Client: A target phenylalanine lies against both chains of my antibody Fv. The target is a PKD domain-containing protein from unclassified Gemmatimonadota: MPRFPLPALRACTTCAVLLVGCQSPVAPVQSTATRPPAQPTQPTLSFEISGPSQIDTNGPFSWVAFAFGGSGQYQYRWDVTRQAGQQPITTSSERGLSLLVTDSDGDMVLRLTVTSGNQTRVESLAVRNCIGGCK

My starting design is: VH: QVQLKESGPDLVQPSQTLSLTCTVSGFSSTSHMNHWVRQPPGKGLEWVGTLFKSGRVVYNSALKSRLSISRDTSKNQVFLKLSSLETEDTAMYYCTRGDFDARKWSYFEYWGQGTSVTVSS VL: DIQMTQTTSSLSASLGDRVTFSCRASQDISSDVNWYQQKPDGTVKLLIFYTSSLASGVPSRFSGSGSGTDYSLTIANLEQEDFATYFCQQDDSFPLTFGSGTKLEIK

Modelled complex:
Amino acid sequence: MPRFPLPALRACTTCAVLLVGCQSPVAPVQSTATRPPAQPTQPTLSFEISGPSQIDTNGPFSWVAFAFGGSGQYQYRWDVTRQAGQQPITTSSERGLSLLVTDSDGDMVLRLTVTSGNQTRVESLAVRNCIGGCK
Amino acid sequence: QVQLKESGPDLVQPSQTLSLTCTVSGFSSTSHMNHWVRQPPGKGLEWVGTLFKSGRVVYNSALKSRLSISRDTSKNQVFLKLSSLETEDTAMYYCTRGDFDARKWSYFEYWGQGTSVTVSS
Amino acid sequence: DIQMTQTTSSLSASLGDRVTFSCRASQDISSDVNWYQQKPDGTVKLLIFYTSSLASGVPSRFSGSGSGTDYSLTIANLEQEDFATYFCQQDDSFPLTFGSGTKLEIK
């Protein structure tokens, strides 16, 4: 681990050089192995799904992803299934997902995969079909 | 019927902290996203921040160091605190709420009437 | 950050006219644009979401269109209550951003 935060480290390194009270060698020299410069870590990829988890009427419904972190650029994959482990009945690569839902449709699971840079995050939203009532 | 009403002081001094309350009725504050939007006099609308259902808050980066948005779910209230006030923080402040109606994914479907805040010595 | 540009600050029109407001995003926003009306008393309401969908209670004389970076709001058959300021807003990504607004004034 570096001893100092990245932005403050550069200013602190300059200040440490100017500080007369610093002891001689502070620490052993780092390994001689070629090491890329410390890169700013991308913020952790995360996202929120906005949209209903229960449906009470026929009609079109929409879900939308709000992604954060990563590279700032996002790729989306929605997979809609009736049951876990089934082939998707619908897929989409859009940020928003729109589905027409009727009483003949069952419950659904919406699985969203978001990729950003070299990070990937997957979340699922269970959507209960209560058209005609639920308990 | 969804209603949002902003309340708080109408006159504050520079360097003080602004505290605004948005009282939500008709729905639970945890079932929707809540937002703050402001409008300086004679200028356009500026998004201040969003409180998600999960409790995540996203802030306007220009304000982030001075800004806090939170809620009290038992009272259906959303709060805005803006510290180290400057005269440029003079604005009308609106509380808004997005709805997840199946045919909408607008962030600002329901608006309060707004509350006017003047930052002046 | 995505900038939303409304280059026209004001428009003048007469009752019964058809007017169109323009809004340009600094990058493709995948039709994630909304339109708002602000009355002179400061009251704001949503008119159009997702480029072309009418919000509840909005008269059919309002319509929206566009794609990519270029979006428009159209009001047909202007009525007295339509003289207000109109803002576009993108909800494609944070930070959420508004255009500067176009004020519609009566001739």

Consultant: That is F66, on a strand beside F68. Numbering is sequential along each chain; HC and LC mark the antibody's heavy and light chains, and unmarked residues are the target's. All structures and binding outcomes here are computed, not measured. Each mutant is compared with the reference, the best design so far.

Client: What about HC M33->R with LC D32->N and LC D92->T?

Consultant: HC M33 rests on F66, LC D32 forms a salt bridge with R95, and LC D92 grazes R95. Predicted binding is greatly reduced. No reliable pose emerges, so I can only suspect that charge beside F66, or lost acidity near R95, is costly.

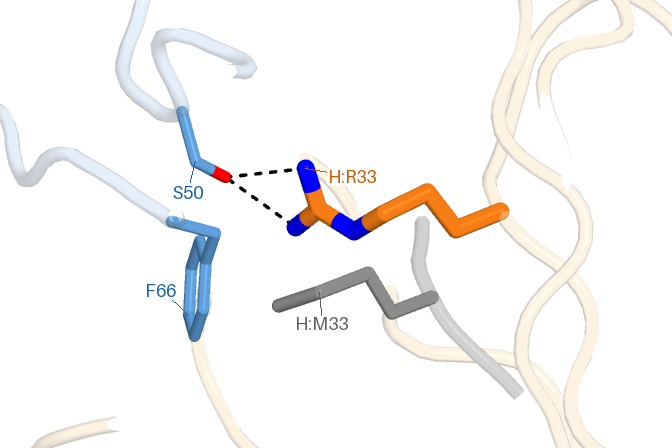
HC M33->R near target S50 and F66, with the old side chain gray, the new orange and target residues blue. These views use one predicted model apiece and draw its polar contacts as dashes; the description keeps to bonds found in a majority of the models.

Client: And HC F100->I, HC D101->S and LC D92->Y?

Consultant: HC F100 skims S50, G51 and P52, HC D101 has no lasting contact, and LC D92 grazes R95. Predicted binding is improved, making this the reference. HC I100 settles against S50, S62 and V64, HC S101 brushes S62, and LC Y92 lies against Y74, hydrogen-bonding to its backbone. Closer packing in both regions probably helps.

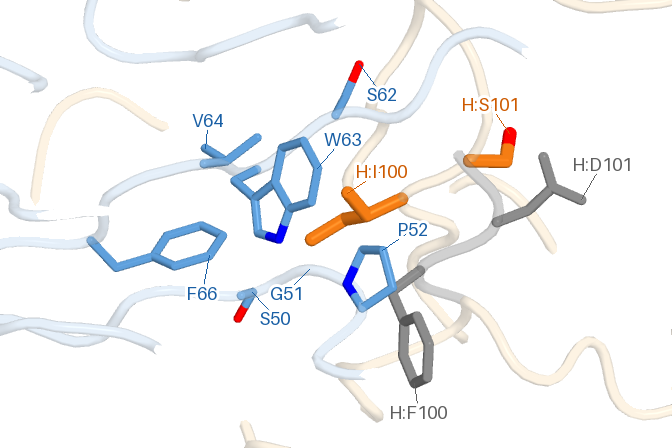
HC F100->I and HC D101->S near target S50, S62 and V64.

Client: How about LC Y50->I, LC Y92->V and LC F94->W?

Consultant: LC Y50 makes no steady contact, LC Y92 holds Y74, and LC F94 meets F66 and F68. This mutant has reduced predicted binding. LC W94 keeps both rings and hydrogen-bonds to the A67 backbone, but LC V92 hardly reaches Y74, a loss that may outweigh the gain.

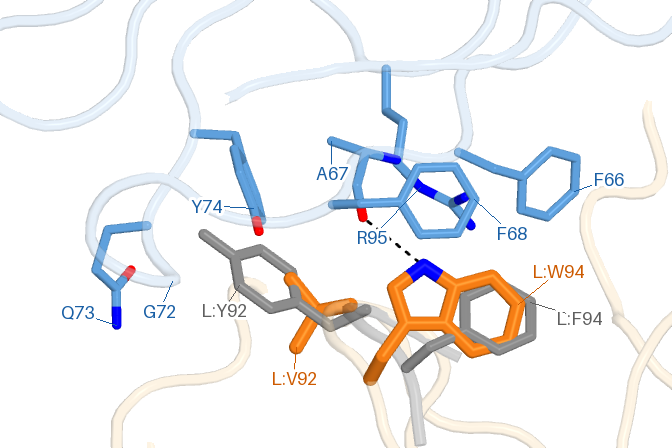
LC F94->W and LC Y92->V near target F66, A67, F68 and Y74.

Client: Suppose we make HC Y107->A and LC D32->Y?

Consultant: HC Y107 touches F66 and hydrogen-bonds to R95, while LC D32 pairs with R95's charge. The pair improves predicted binding and is carried forward. HC A107 loses contact, and the R95 salt bridges from LC D32 and LC D91 disappear, but LC Y32 lies against R95. An aromatic face suits arginine's flat tip and may compensate.

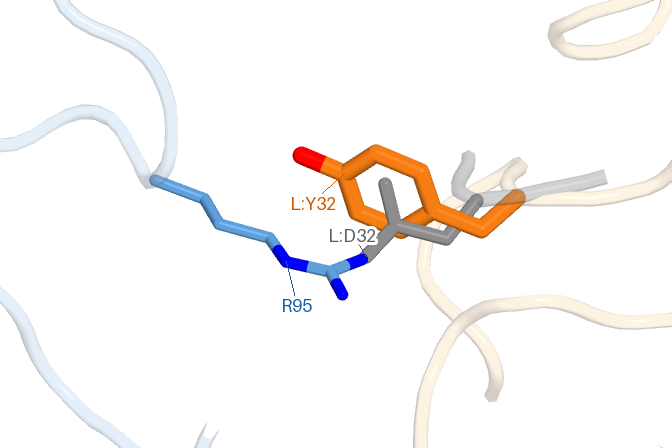
LC D32->Y beside target R95.

Client: What of HC S54->R, HC I100->W and LC D91->S?

Consultant: HC S54 hydrogen-bonds to E48, HC I100 contacts S50, S62, V64 and F66, and LC D91 makes a backbone hydrogen bond with R95. Predicted binding is reduced. The pose moves, leaving all the new residues with only glancing contacts. Tryptophan may be too bulky where isoleucine fits.

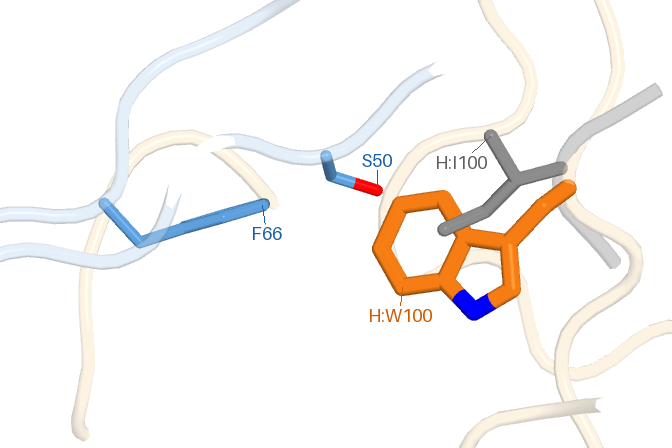
HC I100->W near target S50 and F66, with the old binder laid onto the new pose.

Client: And HC S54->A, LC D28->Y and LC Y92->L?

Consultant: HC S54 bonds to E48, LC D28 brushes Q73, and LC Y92 now hydrogen-bonds to Q73 and, through backbone, R95. Here predicted binding is sharply reduced. The binder shifts and HC A54 and LC Y28 lose touch, though LC L92 holds R95. Losing polar contacts at both edges may be responsible.

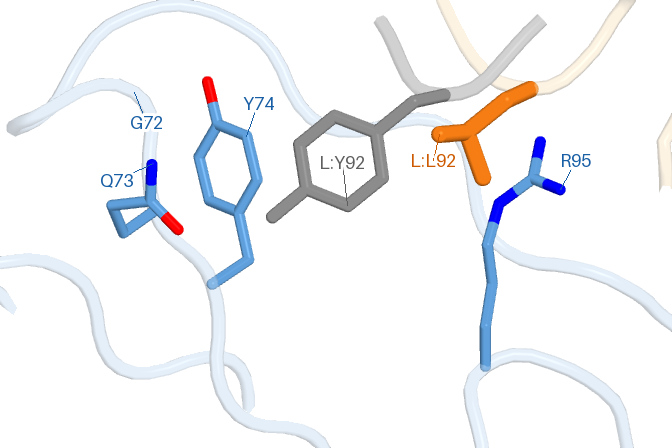
LC Y92->L near target Q73, Y74 and R95.

Client: What if LC Y92->L comes with HC R56->T and HC R103->Q?

Consultant: Besides those LC Y92 bonds, HC R56 hydrogen-bonds to S46 and leans on F68, and HC R103 skims S62. Predicted binding is essentially unchanged, so the reference stays. In a shifted pose, HC T56 keeps F68, HC Q103 bonds to the P60 backbone, and HC I100 loses S62 and V64. Gains and losses seem to cancel, and LC L92 alone probably does not explain the previous drop.

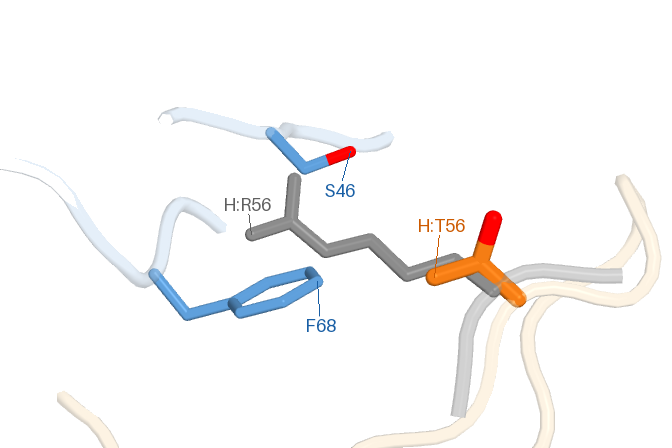
HC R56->T near target S46 and F68, with the old binder laid onto the new pose.

Client: Take HC F52->L, HC V58->A and LC F94->Y.

Consultant: HC F52 spans E48, F66 and F68, HC V58 touches F68, and LC F94 meets both rings. The result is reduced predicted binding. HC L52 loses E48, HC A58 scarcely reaches F68, and LC Y94 loses F66. Thinner hydrophobic cover is the likely cause.

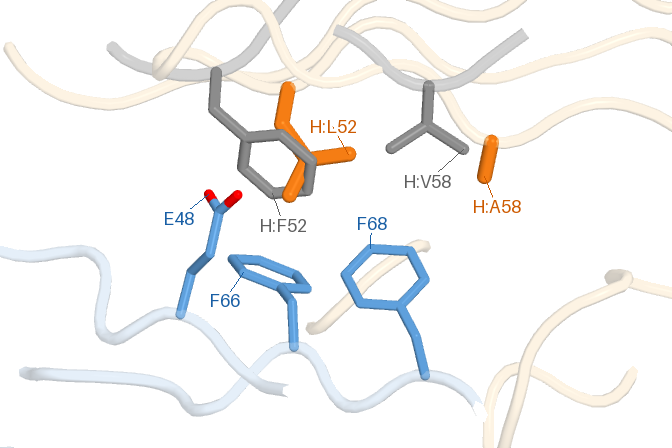
HC F52->L and HC V58->A near target E48, F66 and F68.

Client: What happens with HC S101->V and LC Y92->P?

Consultant: HC S101 brushes S62, and LC Y92 bonds to Q73 and R95. Together they reduce predicted binding. HC V101 makes no steady contact. LC P92 reaches F66 and R95, but the pose shifts, and LC Y32 and LC D91 lose contacts with R95. Proline's constrained backbone may distort this loop.

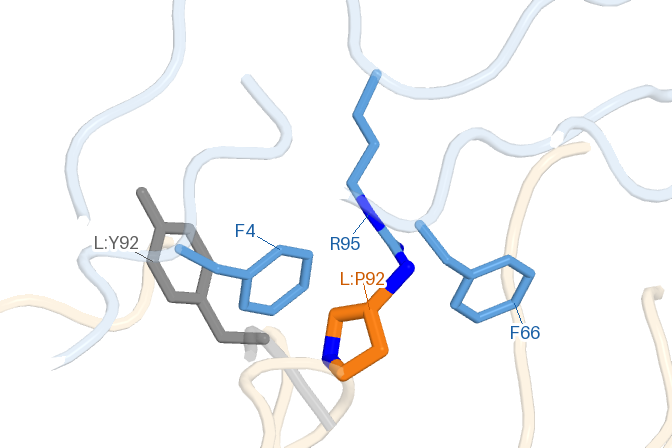
LC Y92->P near target F66 and R95, with the old binder laid onto the new pose.

Client: And HC H32->Y, LC Y32->R and LC F94->G?

Consultant: HC H32 has no regular partner, LC Y32 lies against R95, and LC F94 covers F66 and F68. Predicted binding is heavily reduced, and no dependable pose forms. Plausibly, arginine repels R95 while glycine leaves the rings uncovered.

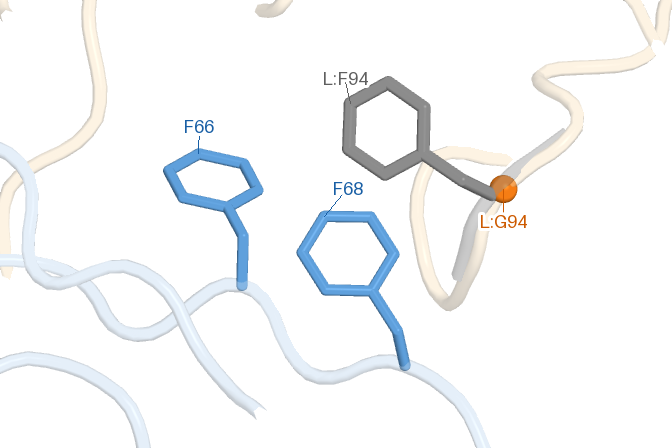
LC F94->G near target F66 and F68, with the mutant laid onto the earlier pose.

Client: Consider HC F52->V, HC I100->L and LC F94->V.

Consultant: HC F52 and LC F94 share F66 and F68, HC F52 also reaches E48, and HC I100 spans S50, S62, V64 and F66. Predicted binding is again greatly reduced. With the binder displaced, HC V52 keeps only F66, LC V94 just grazes it, and HC L100 retains S50 and V64. The valines look too short to cover both rings.

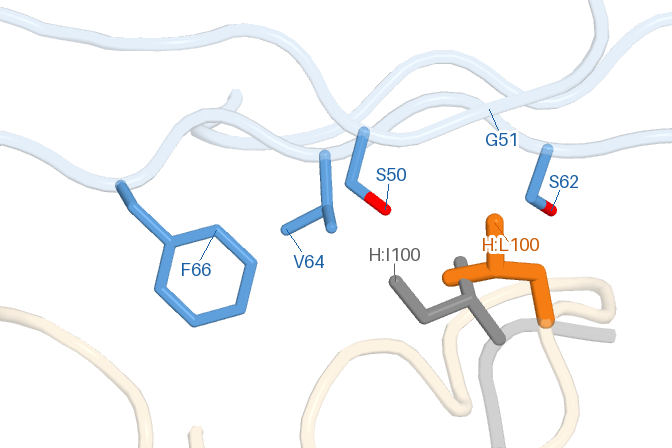
HC I100->L near target S50, S62, V64 and F66.

Client: How do HC S106->G, LC Y92->S and LC F94->L fare?

Consultant: HC S106 lacks steady contact, LC Y92 bonds to Q73 and R95, and LC F94 meets both rings. Predicted binding is improved, giving a new reference. LC L94 keeps F66 and F68 and adds a backbone-to-backbone hydrogen bond with A67, while HC G106 and LC S92 touch the target lightly. LC D28 gains a backbone bond with Q73, and LC D91 regains its R95 salt bridge. Smaller side chains may seat LC closer, offsetting lost HC contacts with E48 and F68.

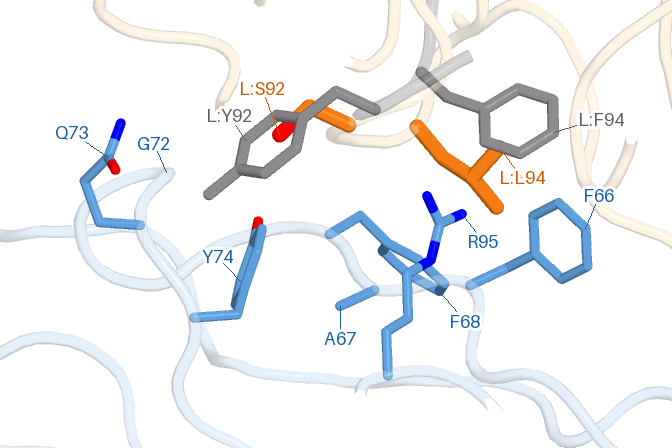
LC Y92->S and LC F94->L near target F66, A67, F68 and R95.

Client: What about HC F52->T and LC D28->T?

Consultant: HC F52 rests on E48 and F66, and LC D28 has that Q73 bond. These replacements leave predicted binding much reduced. The pose moves: HC T52 touches F68 instead, LC T28 disengages, and HC I100 loses S62 and V64. Either replacement could be removing an anchor.

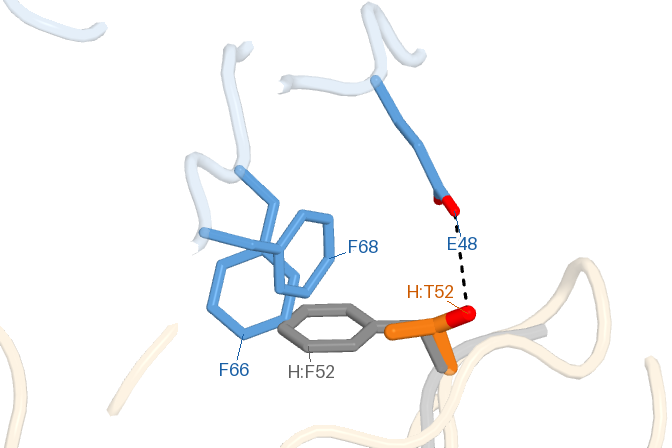
HC F52->T near target E48, F66 and F68, with the old binder laid onto the new pose.

Client: And HC S31->V with HC K53->S?

Consultant: Neither original residue steadily contacts the target. Predicted binding is improved, and both are kept. HC V31 nestles against G51 and P52, while HC S53 skims S50 and G51. Valine probably extends the interface over this nonpolar spot, and dropping lysine may make room.

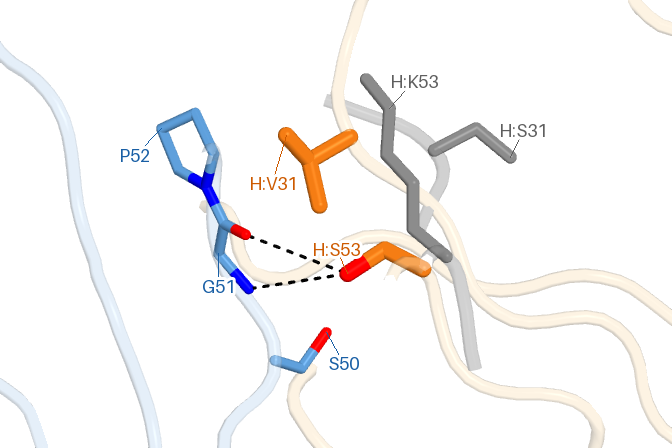
HC S31->V and HC K53->S near target S50, G51 and P52, with the old binder laid onto the new pose.

Client: Which design is best overall?

Consultant: That one, with predicted binding greatly improved over the start: VH: QVQLKESGPDLVQPSQTLSLTCTVSGFSSTVHMNHWVRQPPGKGLEWVGTLFSSGRVVYNSALKSRLSISRDTSKNQVFLKLSSLETEDTAMYYCTRGDISARKWGAFEYWGQGTSVTVSS VL: DIQMTQTTSSLSASLGDRVTFSCRASQDISSYVNWYQQKPDGTVKLLIFYTSSLASGVPSRFSGSGSGTDYSLTIANLEQEDFATYFCQQDSSLPLTFGSGTKLEIK

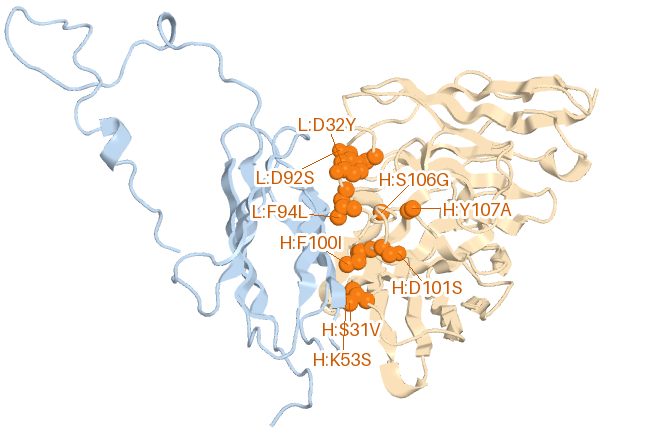
The final complex, target pale blue and binder pale orange, with side chains that differ from the start as orange spheres.

Client: What does this target want?

Consultant: Replacements always came in groups, so individual preferences are inferences. The predictions favor hydrophobic cover over F66 and F68 from HC M33, HC F52, HC V58 and LC L94. They favor branched aliphatic side chains at HC I100, against S50, S62 and V64, and at HC V31, against G51 and P52. R95 suits aromatic LC Y32 and HC W105 plus acidic LC D91, while HC R56 pairs with E48 and LC D28 meets Q73. They disfavor shrinking HC F52, valine or glycine at LC 94, tryptophan at HC 100, proline at LC 92, and added positive charge facing F66 or R95.